Designing a minibinder against SoxY

The target is SoxY, a carrier protein of thiosulfate oxidation, from Bradyrhizobium. The site is a stretch of its beta strands, together with a short helix and neighbouring loops.

Target sequence: MMRIIEGAPMQSISRREVLSLAAQLTALAAAGTLTPAHSAPVEAAAEMAKFTANAVPETGRITIDLPEIAENGNAISLAVDIDHPMTPESHVVEALVVAEANPWPRVARFHFTPMSGRAMVATRIRLAGTQTVHVLAKTSDKRILIAQRQVKVTIGGCGG

Starting binder, 93 residues: EKEIEYDKEGILKNAEEFAKKLKEIELLIKKKDFKEFIKEIFKKNKPPSGKFKIIAAEPLRQLEKKDKRKYIRVQLVYEEDGEINIYPFLIRV

Modelled complex:
């Protein structure tokens, strides 16, 4: 009784079981280590959820100036303008740019004060490929603003 | 006139004037306006550990139609953990 089980269970790492475990470990390692970008959409959603917390985002107040088609994903012009007062009593505090298909989806963060004058920023960003870019903004009275733009990217910026 | 209309000649001809504006920004950054801006931004937060890059102001949009006051838009930039952090502010000149 024990001899039969010991043959298999001692070898419970038997040649067949070892080969099976090795194949499973190889497949898991390959899937886990070879496709790190597969988690990027989940990470983007998590970053946006963290930024919005419990607030319901409002639309219509953020203007995103981003080309409809970008030929070079390594240096894409982005301008953001937020229609909101910039007084000590009421101003935009922070904005976050999320590229949902980038390996690192938090692309840029803007930090505003009343001394910013206007809630406007111009910069260059990198997009890995065709995707939706989200801009979230937080106001001094804890409101969340949101906008998004689709960008078609011919040559991805994160591949090189 | 040229400072509110962004034509090609105005931009190209003002390369030397742009260099002067960069020097003025450096002086203002060393002076009260920059110190007050840093205090306002970081008064409740720990300053970032990285080094700041200072970028001359860039227009985000075409001119402001109603407001012709002389301003320079400055963007203080640093990078941390793959994220670009930008602190924009206006300096009246």
């Amino acid at each position: 009784m024990m001899r039969i089980i010991e043959g298999a269970p001692m070898q419970s790492i038997s040649r067949r079981e070892v080969l099976s475990l090795a194949a499973q470990l190889t497949a898991l390692a390959a899937a886990g280590t070879l496709t790190p970008a597969h988690s990027a959409p989940v990470e983007a959603a998590a970053e946006m959820a963290k930024f919005t917390a419990n607030a319901v985002p409002e639309t219509g107040r953020i203007t995103i100036d981003l080309p409809e088609i970008a030929e070079n994903g390594n240096a894409i012009s982005l301008a953001v303008d937020i229609d909101h007062p910039m007084t000590p009593e009421s101003h935009v505090v922070e904005a976050l740019v999320v590229a949902e298909a980038n390996p690192w989806p938090r692309v840029a963060r803007f930090h505003f004060t009343p001394m910013s004058g206007r809630a406007m920023v111009a910069t260059r960003i990198r997009l890995a490929g065709t995707q939706t870019v989200h801009v979230l903004a937080k106001t001094s009275d804890k409101r969340i603003l949101i906008a998004q733009r689709q960008v078609k990217v011919t040559i991805g910026g994160c591949g090189g | 006139e040229k400072e509110i209309e962004y034509d090609k000649e105005g931009i190209l001809k003002n390369a030397e004037e742009f260099a002067k504006k960069l020097k003025e920004i450096e002086l203002l950054i060393k002076k009260k306006d920059f110190k007050e801006f840093i205090k306002e931004i970081f008064k409740k937060n720990k300053p970032p550990s990285g080094k700041f890059k200072i970028i001359a102001a860039e227009p985000l949009r075409q001119l402001e139609k109603k407001d012709k006051r002389k301003y320079i838009r400055v963007q203080l930039v640093y990078e941390e953990d793959g994220e670009i952090n930008i602190y924009p502010f206006l300096i009246r000149v």

All structures and binding outcomes here are computed predictions, and none comes from an experiment.

In the starting model, the binder's third strand pairs with a SoxY strand through backbone hydrogen bonds to target V107, R109 and H111. Each round makes one or more swaps in the template, the best design so far. Residues belong to the binder unless marked as the target's or SoxY's.

1. Would K44Q leave the binder holding SoxY any differently from the starting template? No, predicted binding is essentially the same. Neither lysine nor glutamine at this loop position keeps a steady contact with the target, so although the binder moves somewhat, the swap has no evident interaction to remove. The template stays.

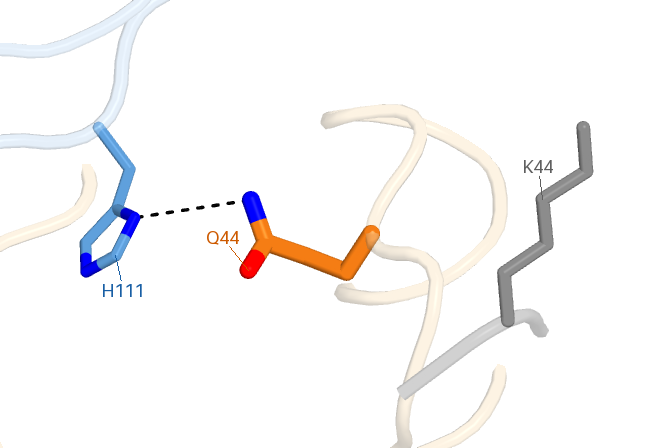
K44Q near target H111, with the old binder laid onto the new pose, the old side chain in gray, the new one in orange and the target residue in blue. Each close-up shows one of several predicted models, with close polar atoms joined by dashes; the text goes by what most predictions agree on, which may be fewer bonds.

2. Is binding worse or better with P47A? Better, the model predicts. Neither residue at this loop position engages SoxY, but the binder resettles and its second helix joins the interface: I41 meets target M115, and F42 meets target H111 and F112. Removing the rigid proline may let the loop accommodate that approach. P47A enters the template.

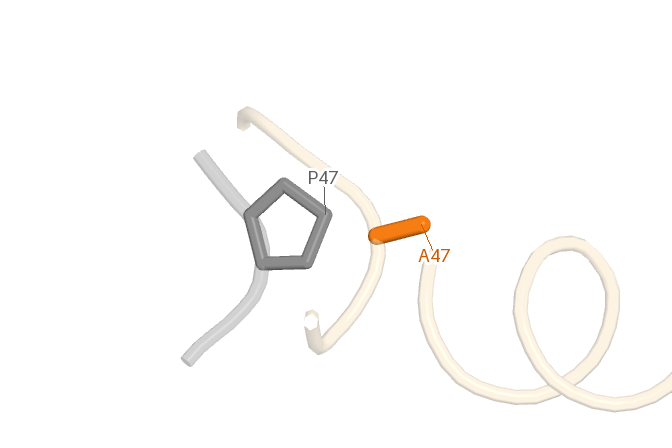
P47A, with the old binder laid onto the new pose and no target residue near enough to draw.

3. Does K44Q with P88A raise, lower or preserve binding? It lowers predicted binding sharply. In this template K44 rests against target H111 and hydrogen bonds to it, while glutamine does neither. In the third strand, A88 adds a backbone bond to target H111 but gives up proline's packing against target F112 and V121. The helix contacts gained in round 2 also vanish. Neither swap can be blamed alone, and both are dropped.

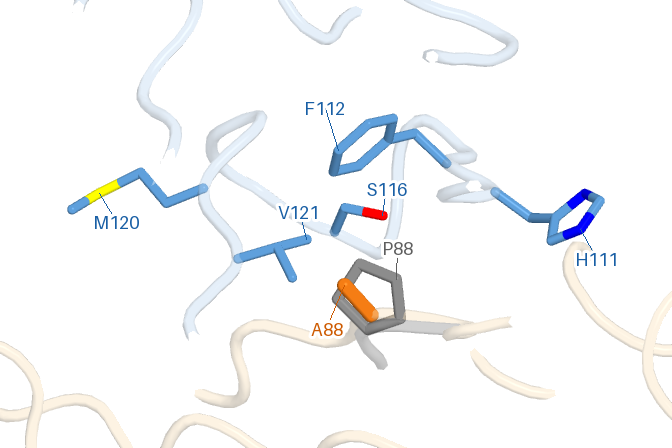
P88A with target H111, F112, S116, M120 and V121.

4. Could Q75I with I86W cost the binder some of its grip? Yes, the predicted grip loosens greatly. Q75, in the second strand, touches target V121 and bonds to the backbone of target A122, while I86 nestles against SoxY's F110, V121 and T123. Isoleucine cannot make glutamine's side-chain bond, and tryptophan may be too bulky, but the variant cannot be placed reliably enough to check either idea. Neither swap is kept.

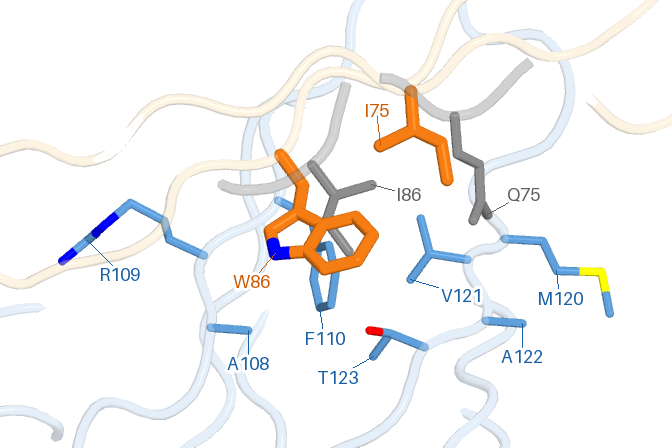
I86W and Q75I with target A108, R109, F110, M120, V121, A122 and T123.

5. Would E79Y with P88F make the binder hold SoxY any differently? Yes, far more weakly in the prediction. E79, in the second strand, has no lasting target contact, whereas P88 lies against target F112 and V121. A phenyl ring might crowd that spot, though the model finds no trustworthy arrangement and the swaps are not separated. The template stands.

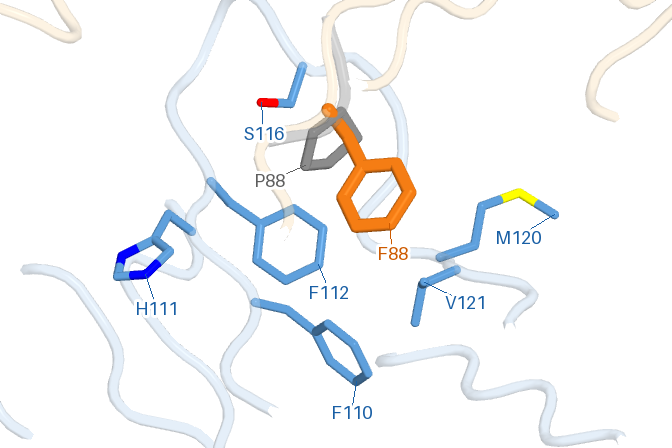
P88F with target F110, H111, F112, S116, M120 and V121.

6. Is binding worse or better with K44Q alone on the present template? Predicted binding is worse. The hydrogen bond and packing between K44 and target H111 disappear, perhaps because the shorter glutamine cannot reach. The same swap is harmless in round 1, where K44 has no steady partner, so a residue's value appears to depend on how the binder sits. Lysine stays.

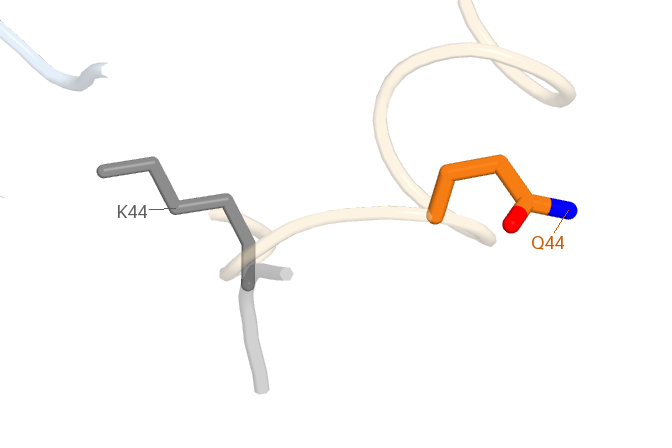
K44Q, with the old binder overlaid on the new pose and no target residue within drawing range.

7. Does F42M with A57S raise, lower or preserve binding? It lowers it in the model. The F42 ring lies against target H111, F112 and T113, and flexible methionine holds none of them. Position 57, in the first strand, stays out of contact. I41 and K44 also lose their partners, and new contacts from L60 to target M120 and from E79 to target R126 do not compensate. Losing the ring is the likelier cause, though it is not isolated. Both swaps are dropped.

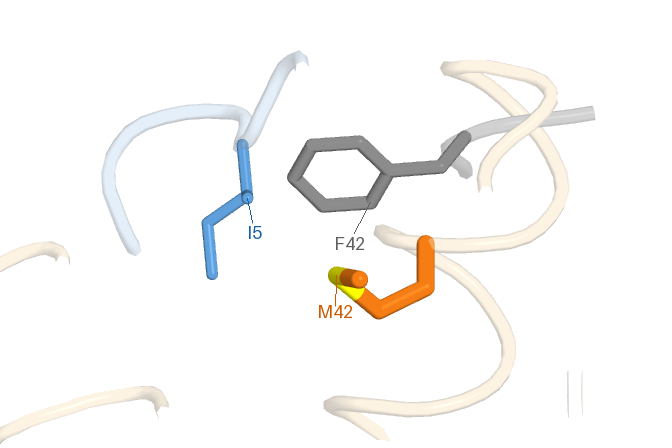
F42M with target I5, the old binder laid onto the new pose.

8. Could F37Q cost the binder some grip? Yes, the modelled grip loosens. Position 37, in the second helix, has no stable contact with SoxY before or after, yet I41 leaves target M115 and F42 leaves target H111 and F112. The phenylalanine may help position the helix from within the binder, and it is retained.

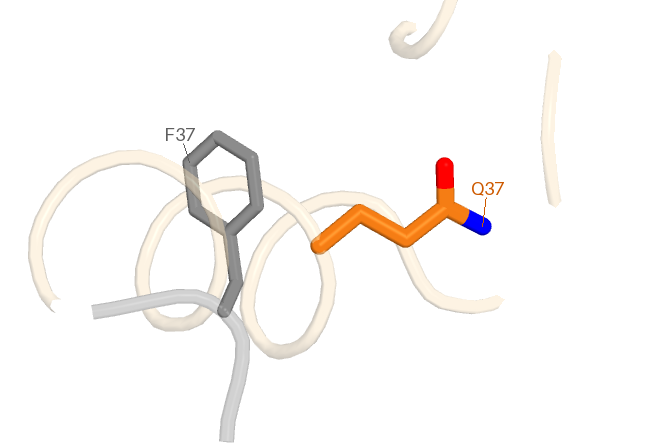
F37Q, with the old binder laid onto the new pose and no target residue close enough to show.

9. Would L60G with P88A change how the binder holds SoxY? Yes, it is predicted to bind more strongly. Position 60, in the first strand, makes no steady contact either way. A88 loses target V121, keeps target F112 and S116, and adds a backbone bond to target H111, which alanine can donate and proline cannot. L63 now reaches target M86 and G117, while I41 leaves target M115. P88A also appears in the losing pair of round 3, so it cannot take sole credit. Both swaps enter the template.

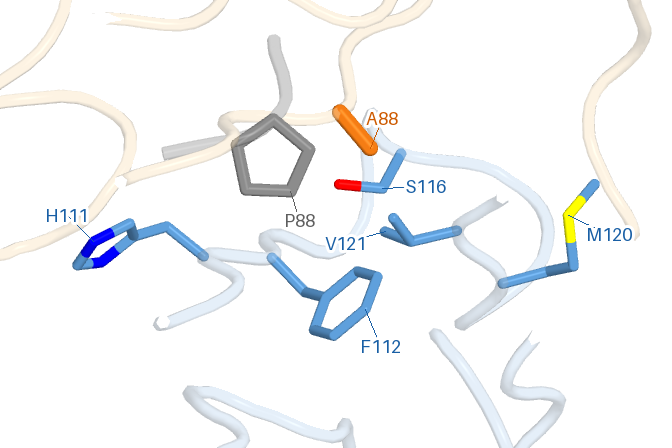
P88A beside target H111, F112, S116, M120 and V121.

10. Is binding worse or better with N85T and F89W? Much worse, by prediction. In the third strand, T85 only grazes target R109 and H111, losing asparagine's hydrogen bond to the histidine. W89 presses against target M115 and S116, which F89 merely brushes, but the binder adopts a different pose. Either the lost bond or the added bulk could be responsible. The template stands.

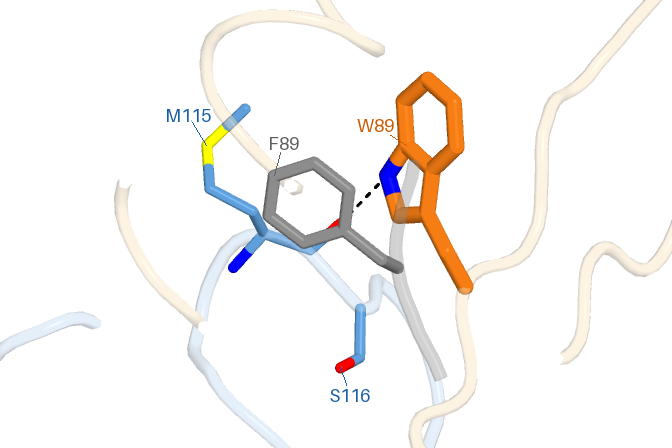
F89W with target M115 and S116.

11. Does Q62N with R73F raise, lower or preserve binding? It greatly lowers computed binding. From the second strand, R73 hydrogen bonds to the backbone of target S116, R118 and M120, which a phenyl ring cannot do. In the loop, the shorter N62 loses target M115 and just skims target G117. L63 and E83 also lose packing. Arginine's bonds probably matter, although the swaps are not tested apart. Neither is kept.

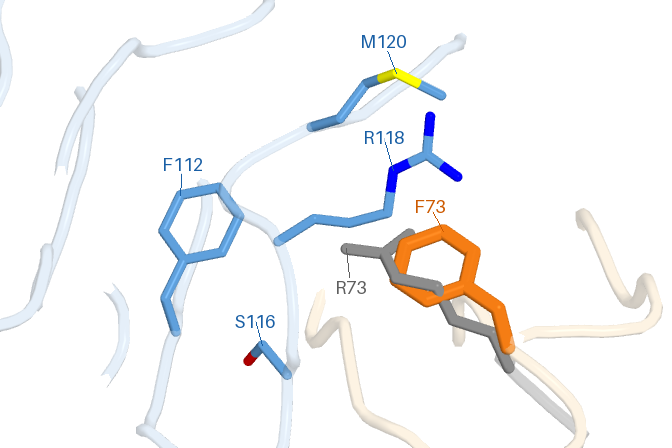
R73F with target F112, S116, R118 and M120.

12. Could I84T with Y87I cost the binder some grip? No, the predicted grip tightens. In the third strand, T84 keeps its backbone pairing with target R109 but loses target V107 and A108, and I87 leans on target H111 as tyrosine does. Packing of E83 against target R106 and of A88 against target F112 also fades. These contacts do not explain the gain. Both swaps join the template.

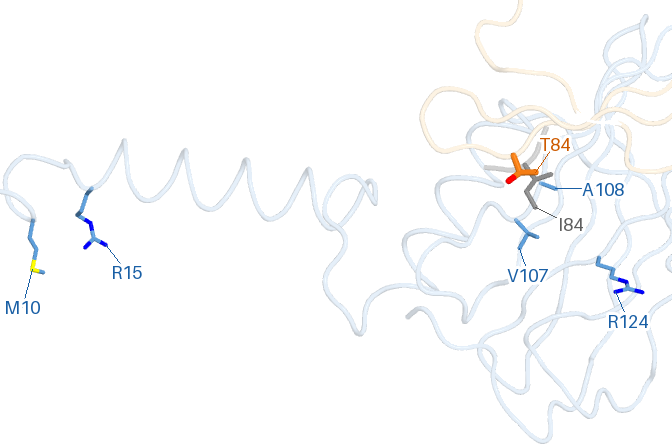
I84T with target M10, R15, V107, A108 and R124.

13. Would F37Q with K44Q leave binding any different? Yes, it is expected to be far weaker. Q44 loses lysine's hold on target H111 and scarcely reaches target T113. Position 37 remains out of contact, but I41 leaves target T113 and F42 leaves target H111 and F112. Regained strand contacts at T84 and A88 do not offset this. The result fits the separate losses in rounds 6 and 8, and the template stays.

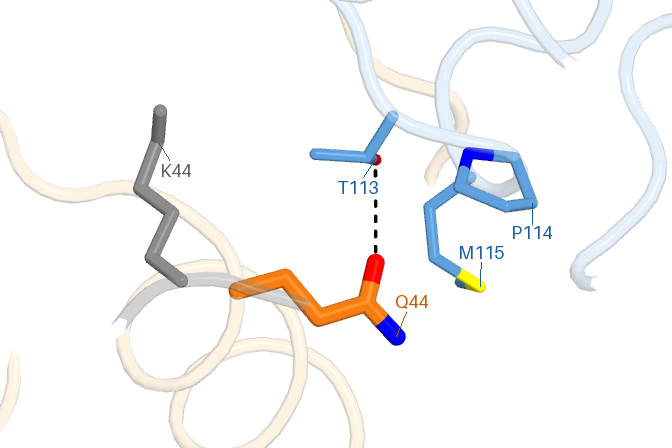
K44Q with target T113, P114 and M115, the old binder laid onto the new pose.

14. Is binding worse or better with I86V and F89N? Far worse in the model. V86 keeps isoleucine's partners, and N89 adds contact with target M115 and S116, including a hydrogen bond. However, I41 and F42 lose contacts, and R61 comes near target R118, positive against positive. The cost may lie in this repositioning, since the local contacts do not account for it. Both swaps are dropped.

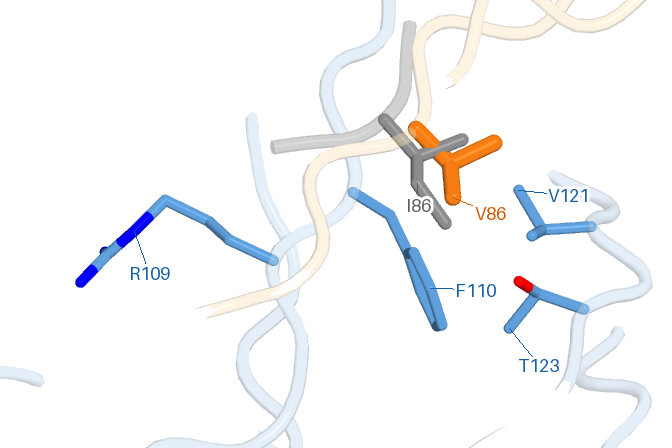
I86V with target R109, F110, V121 and T123.

15. Does Q75F raise, lower or preserve binding? It lowers predicted binding steeply. The ring settles against target M120 and V121 but cannot replace glutamine's bond to the backbone of target A122. Nearby, R73 loses its bonds to target R118 and M120, and L63 leaves target M86. Extra packing seems a poor trade for hydrogen bonds along this exposed backbone. Q75 stays.

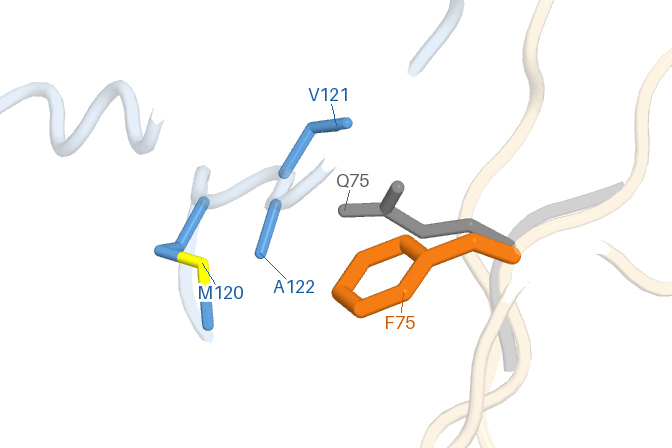
Q75F with target M120, V121 and A122, the old binder laid onto the new pose.

16. Could I38F with K44Q cost the binder some grip? Yes, the computed grip loosens. Position 38, in the second helix, finds no steady partner with either side chain, and Q44 again forfeits the bond and packing with target H111. As the outcome resembles round 6, losing lysine may be enough to explain it. Neither swap is kept.

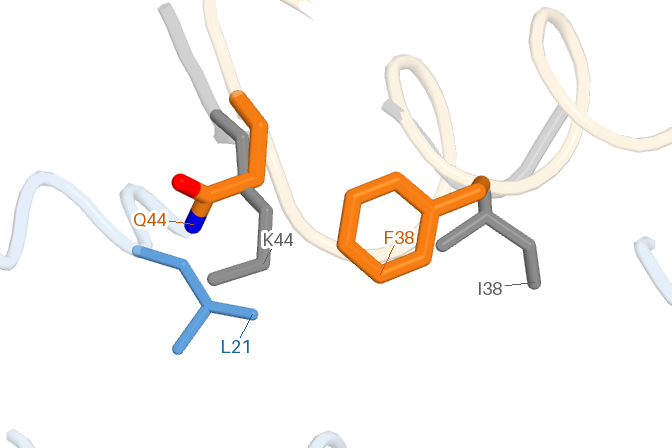
K44Q and I38F with target L21, the old binder laid onto the new pose.

17. Would L90N with I91L leave binding any different? No, the prediction is essentially unchanged. Near the end of the third strand, N90 keeps the main-chain bond to target M115 and trades leucine's packing against target S116 and G117 for hydrogen bonds to the backbone of target M115 and S116. Position 91 stays unengaged. F89 gains packing while L63 loses it, so gains and losses may cancel. The template stays.

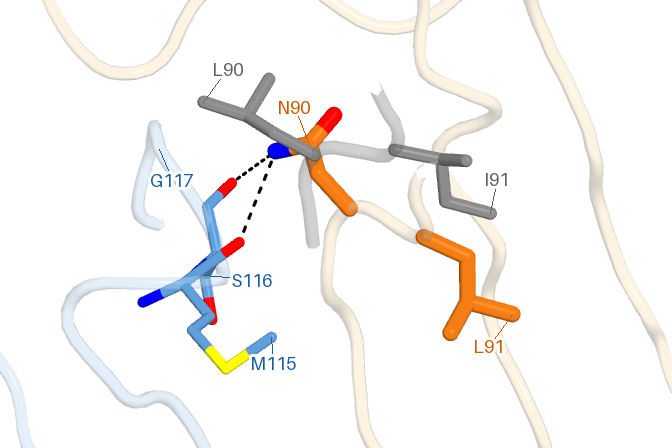
L90N and I91L with target M115, S116 and G117.

18. Is binding worse or better with K44Q and L90N? It is predicted to be far worse. Q44 loses target H111, and N90 retains only its main-chain bond to target M115, without leucine's packing or the extra bonds of round 17. The binder takes up a different pose, suggesting that it tolerates weakening both spots poorly. Both swaps are dropped.

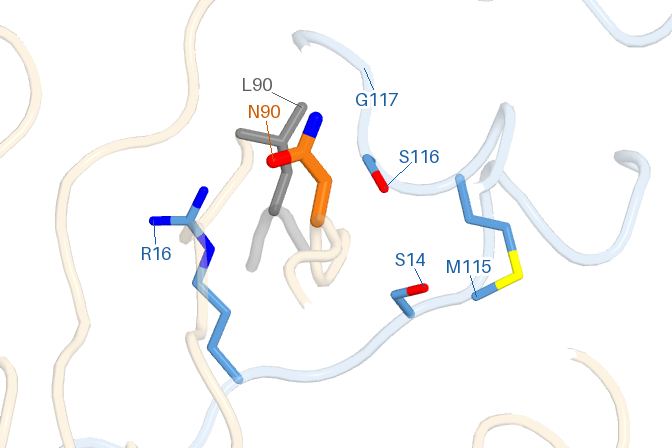
L90N with target S14, R16, M115, S116 and G117, the old binder laid onto the new pose.

The best design is the template from round 12, carrying P47A, L60G, I84T, Y87I and P88A. It is predicted to bind far better than the start, and its interface is modelled with confidence.

Final sequence: EKEIEYDKEGILKNAEEFAKKLKEIELLIKKKDFKEFIKEIFKKNKAPSGKFKIIAAEPGRQLEKKDKRKYIRVQLVYEEDGETNIIAFLIRV

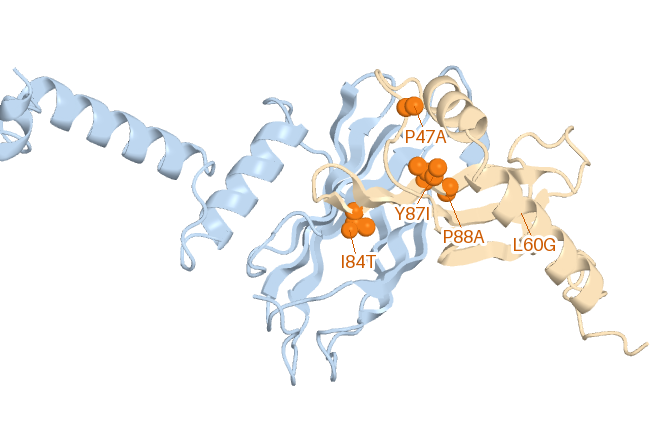
The whole final complex, with the target pale blue, the binder pale orange and the side chains that differ from the start as orange spheres.

Against this site, the predictions favor a binder strand that pairs with SoxY's backbone: T84 with target R109, I86 with target R109 and H111, and L90 with target M115. Along it, acidic E83 forms salt bridges with target R106 and R109, polar N85 bonds to target H111, and branched, hydrophobic I86 sits against target F110, V121 and T123. None of these is swapped alone, so their roles are inferred. The best design has a small residue at 88, while 87 needs no aromatic ring and 90 tolerates asparagine in one pairing.

Beside the strand, the models favor long hydrogen-bonding side chains, R73 and Q75, facing the target's backbone, with L63 adding hydrophobic contact. Around target H111 they favor aromatic F42 and long, basic K44, apparently supported from outside the interface by F37 and A47.

The predictions argue against glutamine at 37, glutamine at 44 once lysine is engaged, and phenylalanine at 75. Pairs that introduce large rings at 73, 86, 88 or 89 also fare badly, as does I86V with F89N. A new local contact is a poor guide when the same swap pulls the helix or the second strand from its partners.